The target is a DUF2889 domain-containing protein from Candidatus Lokiarchaeota archaeon; the sequence may be a single domain of it.

Target sequence: MSEDTLSFNRNKFVGIEKKDEETYLVYGTIEDNLYAHEIQFEFDLNEMKITTIKGHMRRFTTPLCPPAANFLQNAVGLKLGPGYTSKVKREIARPGCRHFGNLLNECLDSIIPSILVSKWREMKEDNPEITRKEFLNEISIDYPIFKQYCVLLSDESPLRE

The site is a surface of β-strands flanked by loops. Target residues Phe13, Tyr27, Ile30 and Ile39 offer hydrophobic and aromatic surface, Glu17, Glu31 and Glu38 carry negative charge, and Arg58 and Arg59 carry positive charge. A loop from Glu3 to Asn9 lies at one edge.

The binder is an 82-residue minibinder. Its first helix supplies most of the contacts, and its second helix reaches the target's arginines.

Starting binder: SREAVLLKISVEQVKANARGLILIVDSRGGIGEEAAARLRARLDAAHERFERSTSDEENEEILRELLSILEEAQNIIAELNR

Modelled complex:
Amino acid sequence: MSEDTLSFNRNKFVGIEKKDEETYLVYGTIEDNLYAHEIQFEFDLNEMKITTIKGHMRRFTTPLCPPAANFLQNAVGLKLGPGYTSKVKREIARPGCRHFGNLLNECLDSIIPSILVSKWREMKEDNPEITRKEFLNEISIDYPIFKQYCVLLSDESPLRE
Amino acid sequence: SREAVLLKISVEQVKANARGLILIVDSRGGIGEEAAARLRARLDAAHERFERSTSDEENEEILRELLSILEEAQNIIAELNR
């Protein structure tokens, strides 16, 4: 036991709930040996943007850490489009807290997959015989925004045959 | 040992998942905030106990407590969504 070789660990959790047809509730936590931080935000599916956000530092190393959560407010209005990762890095991580920026990007990276899961379930209910290839082809035509976030949906994807 | 490391990894993973579900409980407001506060106090106690732990037997007990917290959080989320 005293010779434990596990010197560090970090875990991230992302949970996404559908509040209504136009809104996701997104929850994220990041926890390691030094820090435990939480964020939650509302995400508007019509404009594909963050509408409200808040965060909390549960464990931190210095009294200077908690004010850095205030930079999360810079994420209000942030759209899930080209360059969002760099915007989070510039607006949240660098001026405030890298862990909040890292966590927020993980949460944002999870939104497209969550939409795909929801659409797969809907299409499978309507057509139980639908294949994954047919689904991916249909979703890429009907929702071009997914091409920006998934190589499998791009015009160069091997699945477009 | 490999088994001891895997047990510690399991403790960390269940703890992190429980923290995530407690945040969802908390987001419900009202009764959810009160329940989240109680669950978070248990989680924090389990975390502190784990930080002091020097035995696999104690780590197994901590894992069972964390799994109990996780299950309770899941049940509360289901109840509050009705």
């Amino acid at each position: 036991m005293s010779e434990d070789t596990l010197s560090f660990n970090r875990n991230k959790f992302v949970g996404i709930e559908k509040k209504d047809e136009e809104t996701y509730l997104v929850y994220g936590t990041i926890e390691d040996n030094l820090y435990a931080h939480e964020i939650q935000f509302e995400f508007d599916l019509n404009e594909m943007k963050i509408t409200t956000i808040k965060g909390h530092m549960r464990r931190f190393t210095t009294p200077l850490c908690p004010p850095a959560a205030n930079f999360l407010q810079n994420a209000v209005g942030l759209k899930l489009g080209p360059g969002y990762t760099s915007k989070v890095k510039r607006e949240i991580a660098r001026p405030g807290c890298r862990h909040f920026g890292n966590l927020l990007n993980e949460c944002l990276d999870s939104i497209i997959p969550s939409i795909l899961v929801s659409k797969w379930r809907e299409m499978k209910e309507d057509n139980p015989e639908i294949t994954r290839k047919e689904f991916l082809n249909e979703i890429s035509i009907d929702y071009p925004i997914f091409k920006q976030y998934c190589v499998l949906l791009s015009d160069e994807s091997p699945l477009r045959e | 040992s490999r088994e001891a490391v895997l047990l510690k990894i399991s403790v960390e993973q269940v703890k992190a998942n429980a923290r995530g579900l407690i945040l969802i409980v908390d987001s419900r407001g009202g009764i959810g905030e009160e329940a989240a506060a109680r669950l978070r106090a248990r989680l924090d106690a389990a975390h502190e106990r784990f930080e002091r732990s020097t035995s696999d037997e104690e780590n197994e007990e901590i894992l069972r407590e964390l799994l109990s917290i996780l299950e309770e959080a899941q049940n509360i989320i289901a109840e509050l969504n009705r």

Structures and outcomes alike are computed, not measured: each verdict on binding rests on how a structure prediction model rated the modelled interface. Each step is compared with the current lead, which at first is the starting binder.

### Step 1: alanine 4 to tyrosine, arginine 19 to lysine

With both replacements on helix 1, the design ranks far lower than the current lead, which stays in place. Before the change, the binder's Ala4 lies only at the margin of target Met1. Arg19 is more engaged: it packs against target Glu31 and Ala36 and forms a salt bridge with Glu31, though target Arg59 is a like charge nearby. The new complex has no reliably modelled arrangement, so its contacts cannot be read, nor can the loss be assigned to either replacement.

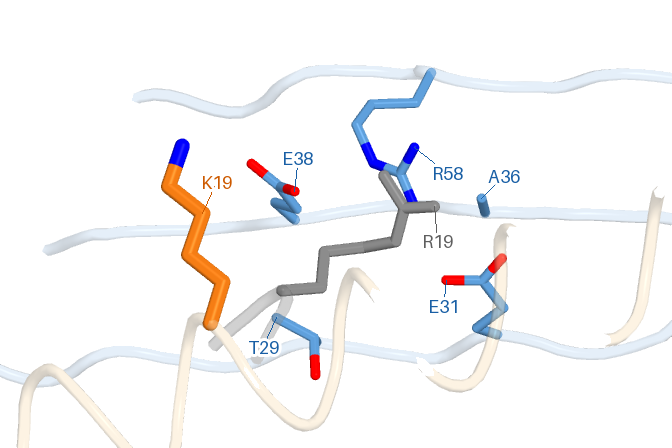
Close-up of arginine 19 to lysine, with the old side chain gray, the new one orange, and target residues Thr29, Glu31, Ala36, Glu38 and Arg58 blue. In every panel, a dashed line is a polar contact in that particular model; some don't hold up in repeat predictions, and the text doesn't count them.

### Step 2: threonine 54 to leucine, serine 55 to phenylalanine

These two loop replacements are together predicted to diminish binding, and the lead is unchanged. Neither Thr54 nor Ser55 holds a steady contact with the target beforehand, and the model does not settle on a dependable placement afterwards. Swapping two small polar side chains for larger hydrophobic ones may disfavor an exposed loop, but the contacts do not show this.

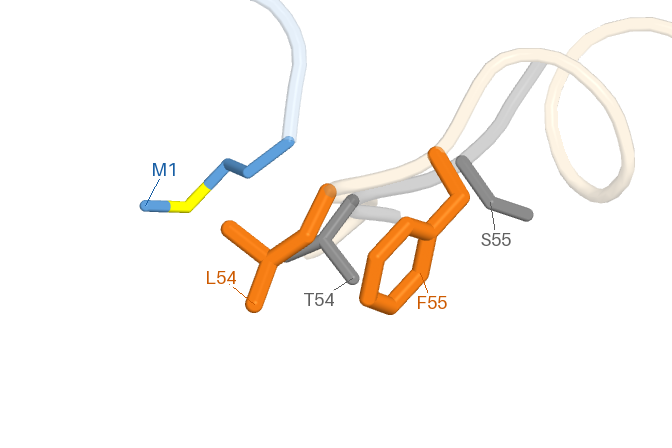
Close-up of threonine 54 to leucine and serine 55 to phenylalanine, with target residue Met1 drawn.

### Step 3: glutamine 74 to alanine

The modelled interaction gets stronger with this replacement on helix 3, and the design becomes the current lead. Neither the old glutamine nor the new alanine touches the target. The one recorded change is a loss, as the binder's Lys8 gives up its packing and salt bridge with target Asp4. The contacts therefore leave the gain unexplained; alanine's preference for helices may contribute.

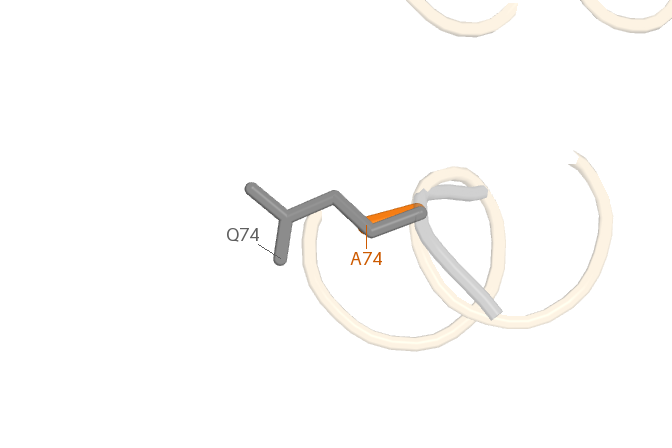
Close-up of glutamine 74 to alanine, where no target residue is near enough to be drawn.

### Step 4: arginine 40 to tyrosine

Replacing this helix 2 residue leaves predicted binding about the same, so the lead is kept without it. Arg40 packs against target Arg58 despite the like charge. Tyr40 packs on and hydrogen-bonds with both Glu38 and Arg58 of the target. Elsewhere, the binder's Arg19 adds packing on target Thr29 and its Asp26 gains a salt bridge with Arg58, while Glu12 loses its hydrogen bond to target Asn9. Perhaps these gains and losses offset each other.

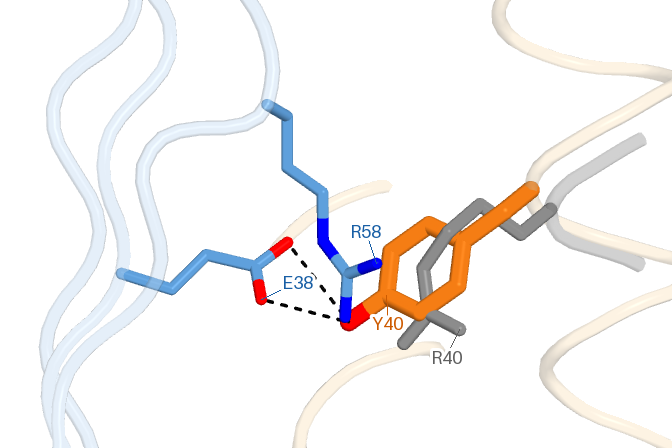
Close-up of arginine 40 to tyrosine, with target residues Glu38 and Arg58.

### Step 5: serine 27 to glutamine, histidine 47 to glutamate

This pair is predicted to diminish binding severely, and the lead stands. On helix 1, Ser27 packs against target Tyr27 and hydrogen-bonds with it. On helix 2, His47 does the same with target Arg59. No trustworthy placement emerges for the new side chains. Glutamine's greater bulk may be awkward beside Tyr27, but the pair does not separate that effect from the change at 47.

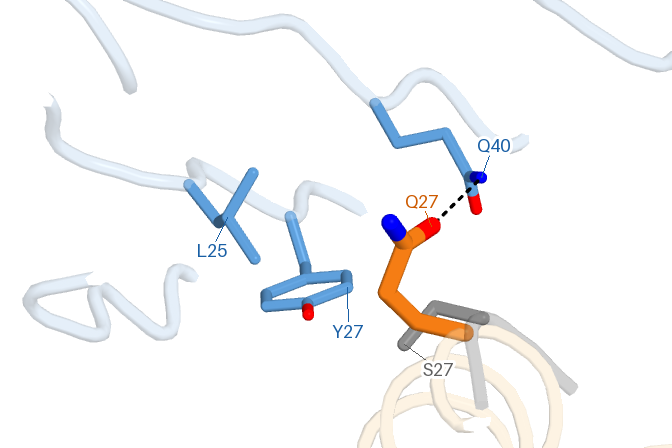
Close-up of serine 27 to glutamine, with target residues Leu25, Tyr27 and Gln40.

### Step 6: arginine 40 to valine

Here the design ranks far lower, and valine is not carried forward. The lead still has Arg40 packed against target Arg58. Valine removes the like charge, yet that brings no predicted benefit, and the modelled complex becomes uncertain. A likely reason is that valine's side chain is small and cannot hydrogen-bond, unlike those of arginine and tyrosine.

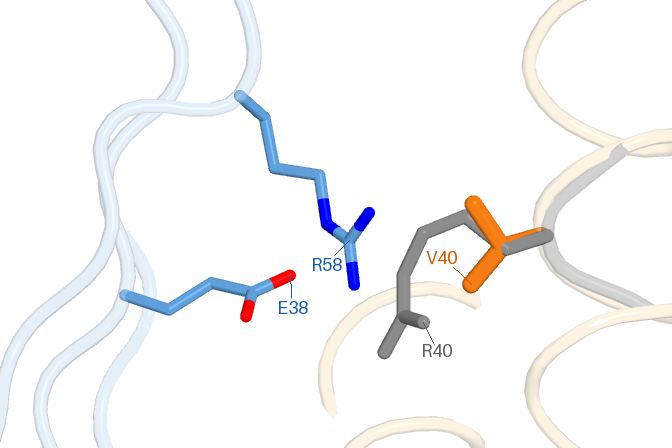
Close-up of arginine 40 to valine, with target residues Glu38 and Arg58.

### Step 7: arginine 19 to methionine

The modelled interaction gets weaker, and the lead keeps its arginine. Met19 packs broadly, on target Thr29, Glu31, Ala36, His37 and Glu38, but the salt bridge to Glu31 is gone. Elsewhere, the binder's Lys8 packs on target Thr5 and Arg40 forms a salt bridge with Glu38, while Glu12 comes near the like charge of Glu31. The extra packing apparently does not make up for losing a positive charge beside acidic residues.

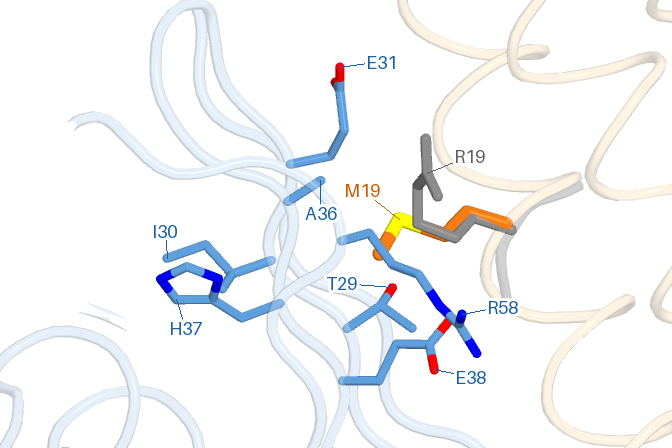
Close-up of arginine 19 to methionine, with target residues including Thr29, Glu31, Ala36, His37 and Glu38.

### Step 8: isoleucine 24 to phenylalanine

This replacement on helix 1 is predicted to diminish binding by a large margin, leaving the lead as it was. Ile24 packs against target Phe13 and Tyr27. Phenylalanine is also hydrophobic, but the model finds no secure arrangement for it. Its larger ring may simply not fit the space that isoleucine fills.

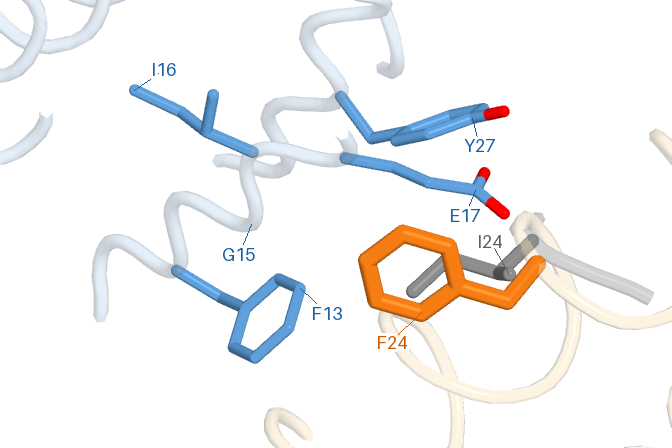
Close-up of isoleucine 24 to phenylalanine, with target residues Phe13, Gly15, Ile16, Glu17 and Tyr27.

### Step 9: lysine 15 to leucine

Far weaker binding is predicted, and the lead retains Lys15. This helix 1 lysine forms a salt bridge with target Glu31, although Arg59 is a like charge close by. Leucine cannot pair with Glu31, which probably matters here; its own contacts are too uncertain to describe.

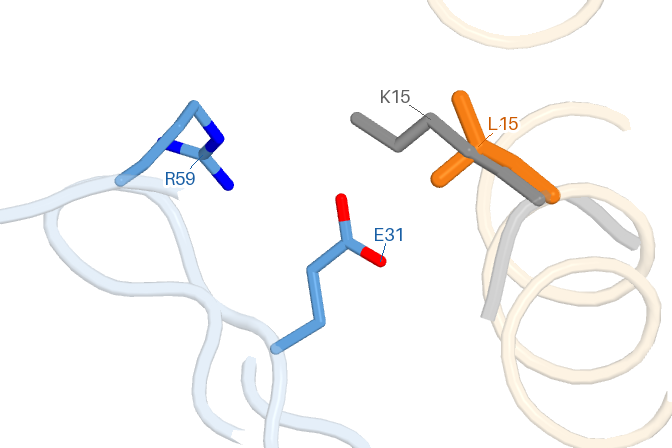
Close-up of lysine 15 to leucine, with target residues Glu31 and Arg59.

### Step 10: serine 1 to threonine, arginine 28 to glutamine

Together these replacements make the design rank much lower, and neither is kept. Ser1, at the binder's flexible start, has only marginal contact with target Ser2. Arg28, on helix 1, forms a salt bridge with target Glu17. Glutamine has no charge to offer Glu17, a plausible source of trouble, but the two changes are not separated and the new complex is poorly defined.

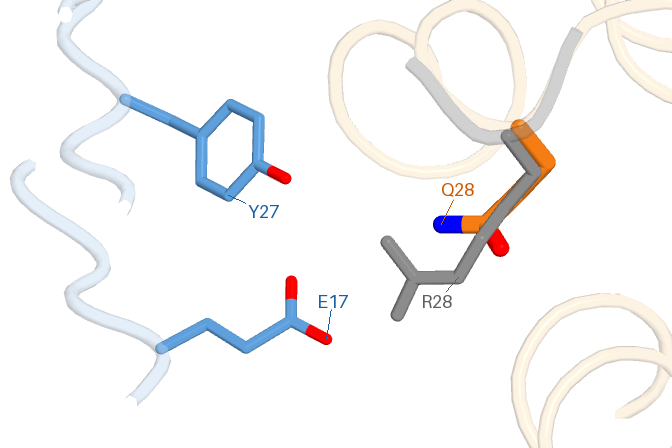
Close-up of arginine 28 to glutamine, with target residues Glu17 and Tyr27.

### Step 11: histidine 47 to glutamate

On its own, this replacement is predicted to diminish binding, and the lead still carries His47. The histidine packs on target Arg59 and hydrogen-bonds with it. Glu47 forms a salt bridge with Arg59 instead, but it also sits near target Glu31, whose like charge may cancel the benefit. The drop is smaller than in step 5, against the same lead, which suggests that serine 27 to glutamine added to the harm there.

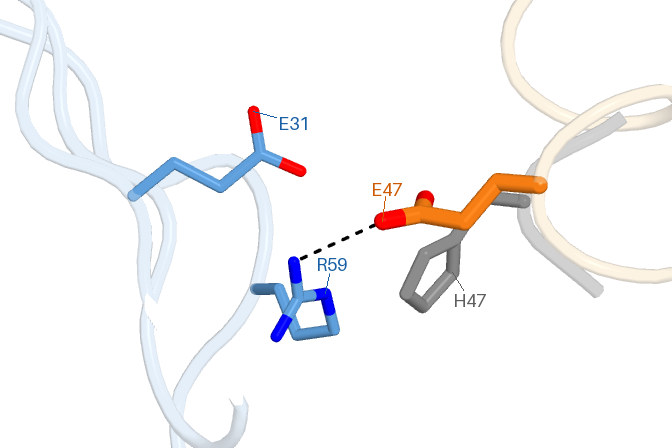
Close-up of histidine 47 to glutamate, with target residues Glu31 and Arg59.

### Step 12: glutamate 12 to serine, arginine 28 to asparagine

The modelled interaction gets far weaker with this helix 1 pair, so the lead does not change. Glu12 packs on target Asn9 and hydrogen-bonds with it, while Arg28 holds its salt bridge with Glu17. Asparagine cannot supply that positive charge, but serine could equally be involved, and no reliable new contacts are available to decide.

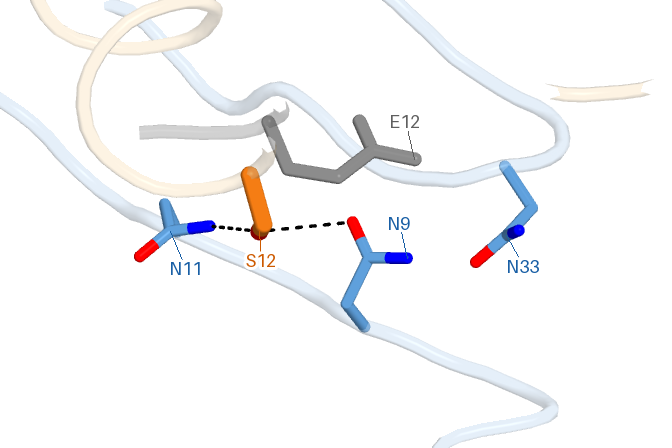
Close-up of glutamate 12 to serine, with target residues Asn9, Asn11 and Asn33.

### Step 13: arginine 19 to lysine

Tested alone, this replacement ranks far below the lead, which keeps Arg19. The arginine packs on target Glu31 and Ala36 and forms a salt bridge with Glu31. Lysine preserves the positive charge, yet the model reaches no firm arrangement. Charge alone seems insufficient; arginine's larger charged group may be needed to combine packing with pairing.

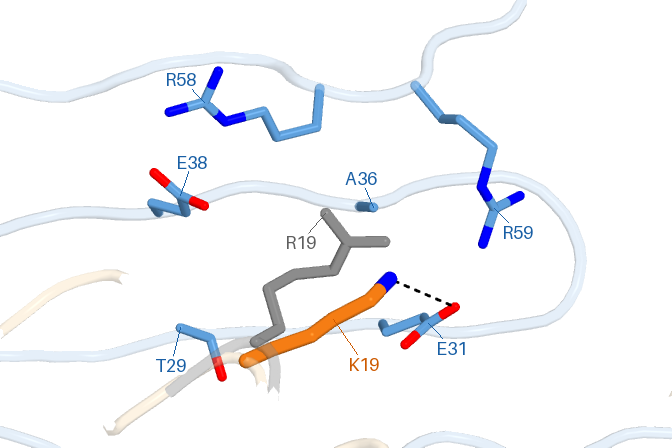
Close-up of arginine 19 to lysine in the later lead, with target residues Thr29, Glu31, Ala36, Glu38, Arg58 and Arg59.

### Step 14: glutamate 12 to asparagine

This replacement is predicted to boost binding greatly, and the design becomes the current lead. Asn12 still packs on target Asn9 but lacks the hydrogen bond that Glu12 made. Elsewhere, the binder's Ala16 now packs on target Glu31, Arg19 on Thr29, and Glu51 hydrogen-bonds with Asn33. Removing a negative charge from a helix that faces acidic Glu31 may help.

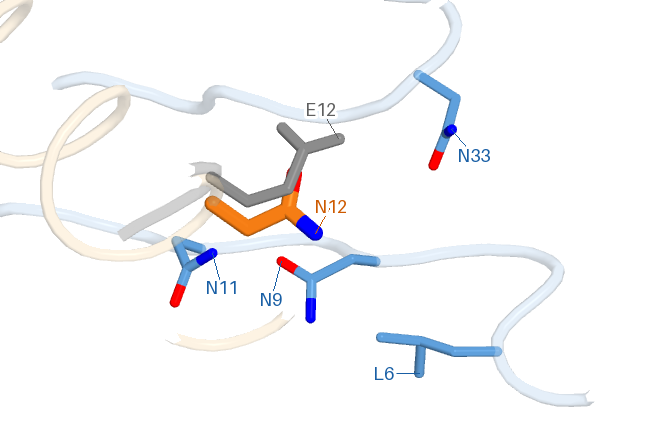
Close-up of glutamate 12 to asparagine, with target residues Leu6, Asn9, Asn11 and Asn33.

### Step 15: leucine 23 to valine

A large predicted loss follows this replacement on helix 1, and the lead keeps its leucine. Both side chains pack on target Tyr27, Thr29 and Glu38, and the binder's Arg19 even gains a salt bridge with Glu38. The contacts thus do not account for the size of the drop, though the smaller valine may fill the space less well.

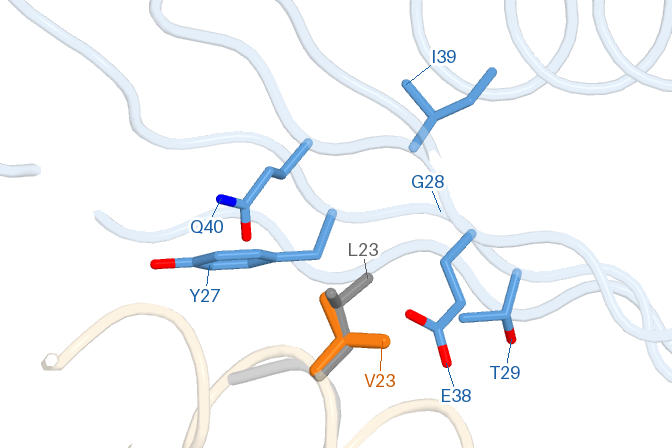
Close-up of leucine 23 to valine, with target residues including Tyr27, Thr29 and Glu38.

### Step 16: histidine 47 to methionine

The design ranks far lower, and His47 remains in the lead. Methionine has no steady contact with the target, so both the packing and the hydrogen bond with Arg59 vanish. Ala16 and Arg19 of the binder also lose their packing on Glu31 and Thr29, and Lys15 is no longer close to Arg59. Methionine's inability to hydrogen-bond is a likely part of the problem.

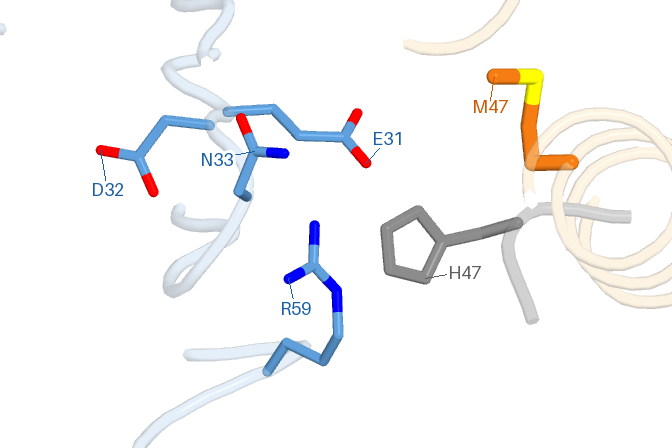
Close-up of histidine 47 to methionine, with target residues Glu31, Asp32, Asn33 and Arg59.

### Step 17: arginine 40 to tyrosine, aspartate 44 to glutamate

Predicted binding improves with this helix 2 pair, which is carried forward as the current lead. Tyr40 again packs on and hydrogen-bonds with target Glu38 and Arg58. Asp44 has no steady contact, whereas Glu44 packs on Arg59 and forms a salt bridge with it, perhaps because its side chain is longer. On helix 1, Val5 packs on target Thr5, Lys8 hydrogen-bonds to that residue's backbone, and Ile9 packs on Leu6. Tyrosine alone was neutral in step 4, which hints at a role for Glu44, but that test used an earlier lead.

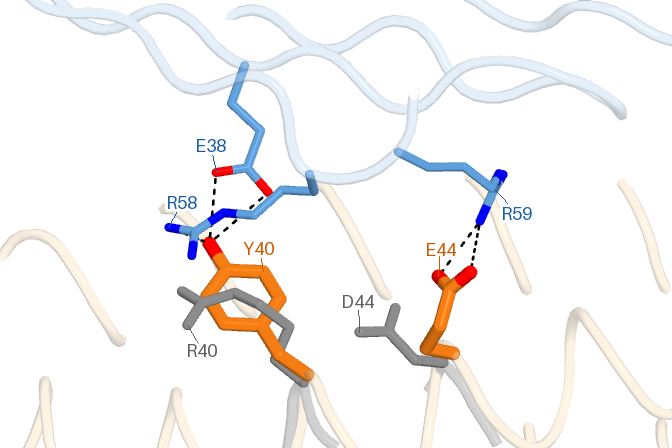
Close-up of arginine 40 to tyrosine and aspartate 44 to glutamate, with target residues Glu38, Arg58 and Arg59.

### Step 18: arginine 28 to methionine, histidine 47 to tyrosine

This pair is predicted to diminish binding strongly, and the lead is retained. Arg28 forms a salt bridge with target Glu17 and hydrogen-bonds with Tyr27. His47 packs on target Asn33 and Arg59, hydrogen-bonding with Arg59 and with the backbone of Asn33. Methionine cannot replace the charge of Arg28, but tyrosine's larger size could also matter, and the uncertain new complex does not separate them.

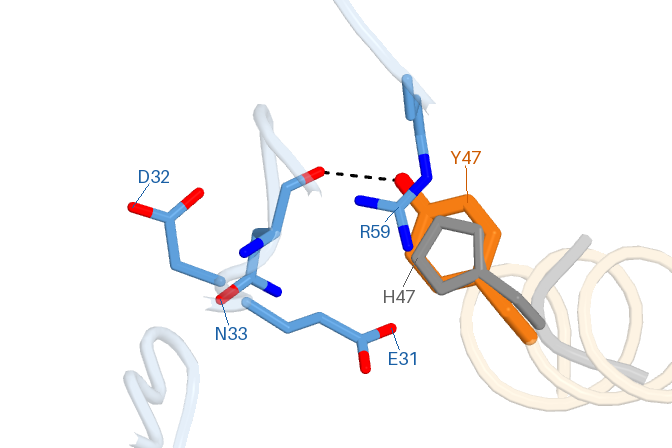
Close-up of histidine 47 to tyrosine, with target residues Glu31, Asp32, Asn33 and Arg59.

### The resulting design

The best design overall is the lead from step 17. It carries glutamine 74 to alanine, glutamate 12 to asparagine, arginine 40 to tyrosine and aspartate 44 to glutamate, and it ranks far higher than the starting binder.

Final binder: SREAVLLKISVNQVKANARGLILIVDSRGGIGEEAAARLYARLEAAHERFERSTSDEENEEILRELLSILEEAANIIAELNR

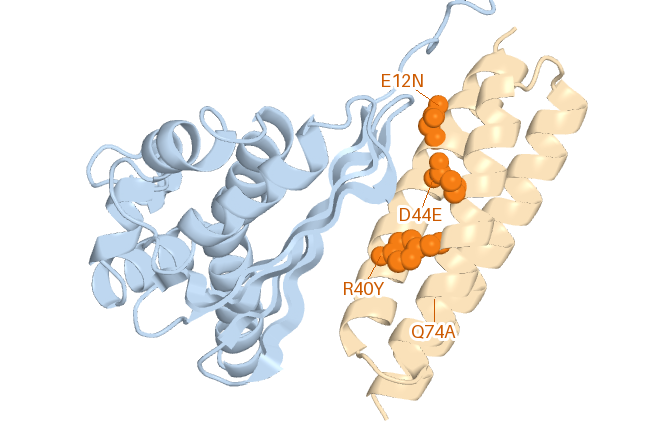
The whole final complex, with the target pale blue, the binder pale orange, and the side chains that differ from the start shown as orange spheres.

### What this target wants from a binder

The predictions favor a first helix that matches the strands' mix of charge and hydrophobic surface. Position 19 wants arginine near target Glu31, since both lysine and methionine lose. Position 15 favors lysine over leucine, also beside Glu31. Leucine at 23 and isoleucine at 24 suit the surface around Tyr27; a smaller side chain at 23 or a bulkier aromatic one at 24 is best avoided. Position 12 favors asparagine over glutamate, while serine there was tried only in a pair.

Arginine at 28 appears valuable opposite Glu17, and serine at 27 seems to suit Tyr27, but the evidence for both comes from paired replacements.

On the second helix, histidine at 47 is favored near Asn33 and Arg59: glutamate and methionine each lose alone, while tyrosine was tested only in a pair. Position 40 accepts arginine or tyrosine but not valine. Glutamate at 44 can pair with Arg59, though its benefit is not isolated from that of Tyr40.

Away from the interface, alanine at 74 is favored for reasons the contacts do not reveal, and large hydrophobic side chains at 54 and 55 together are disfavored. All of this is computed guidance; whether any of these designs binds remains unknown.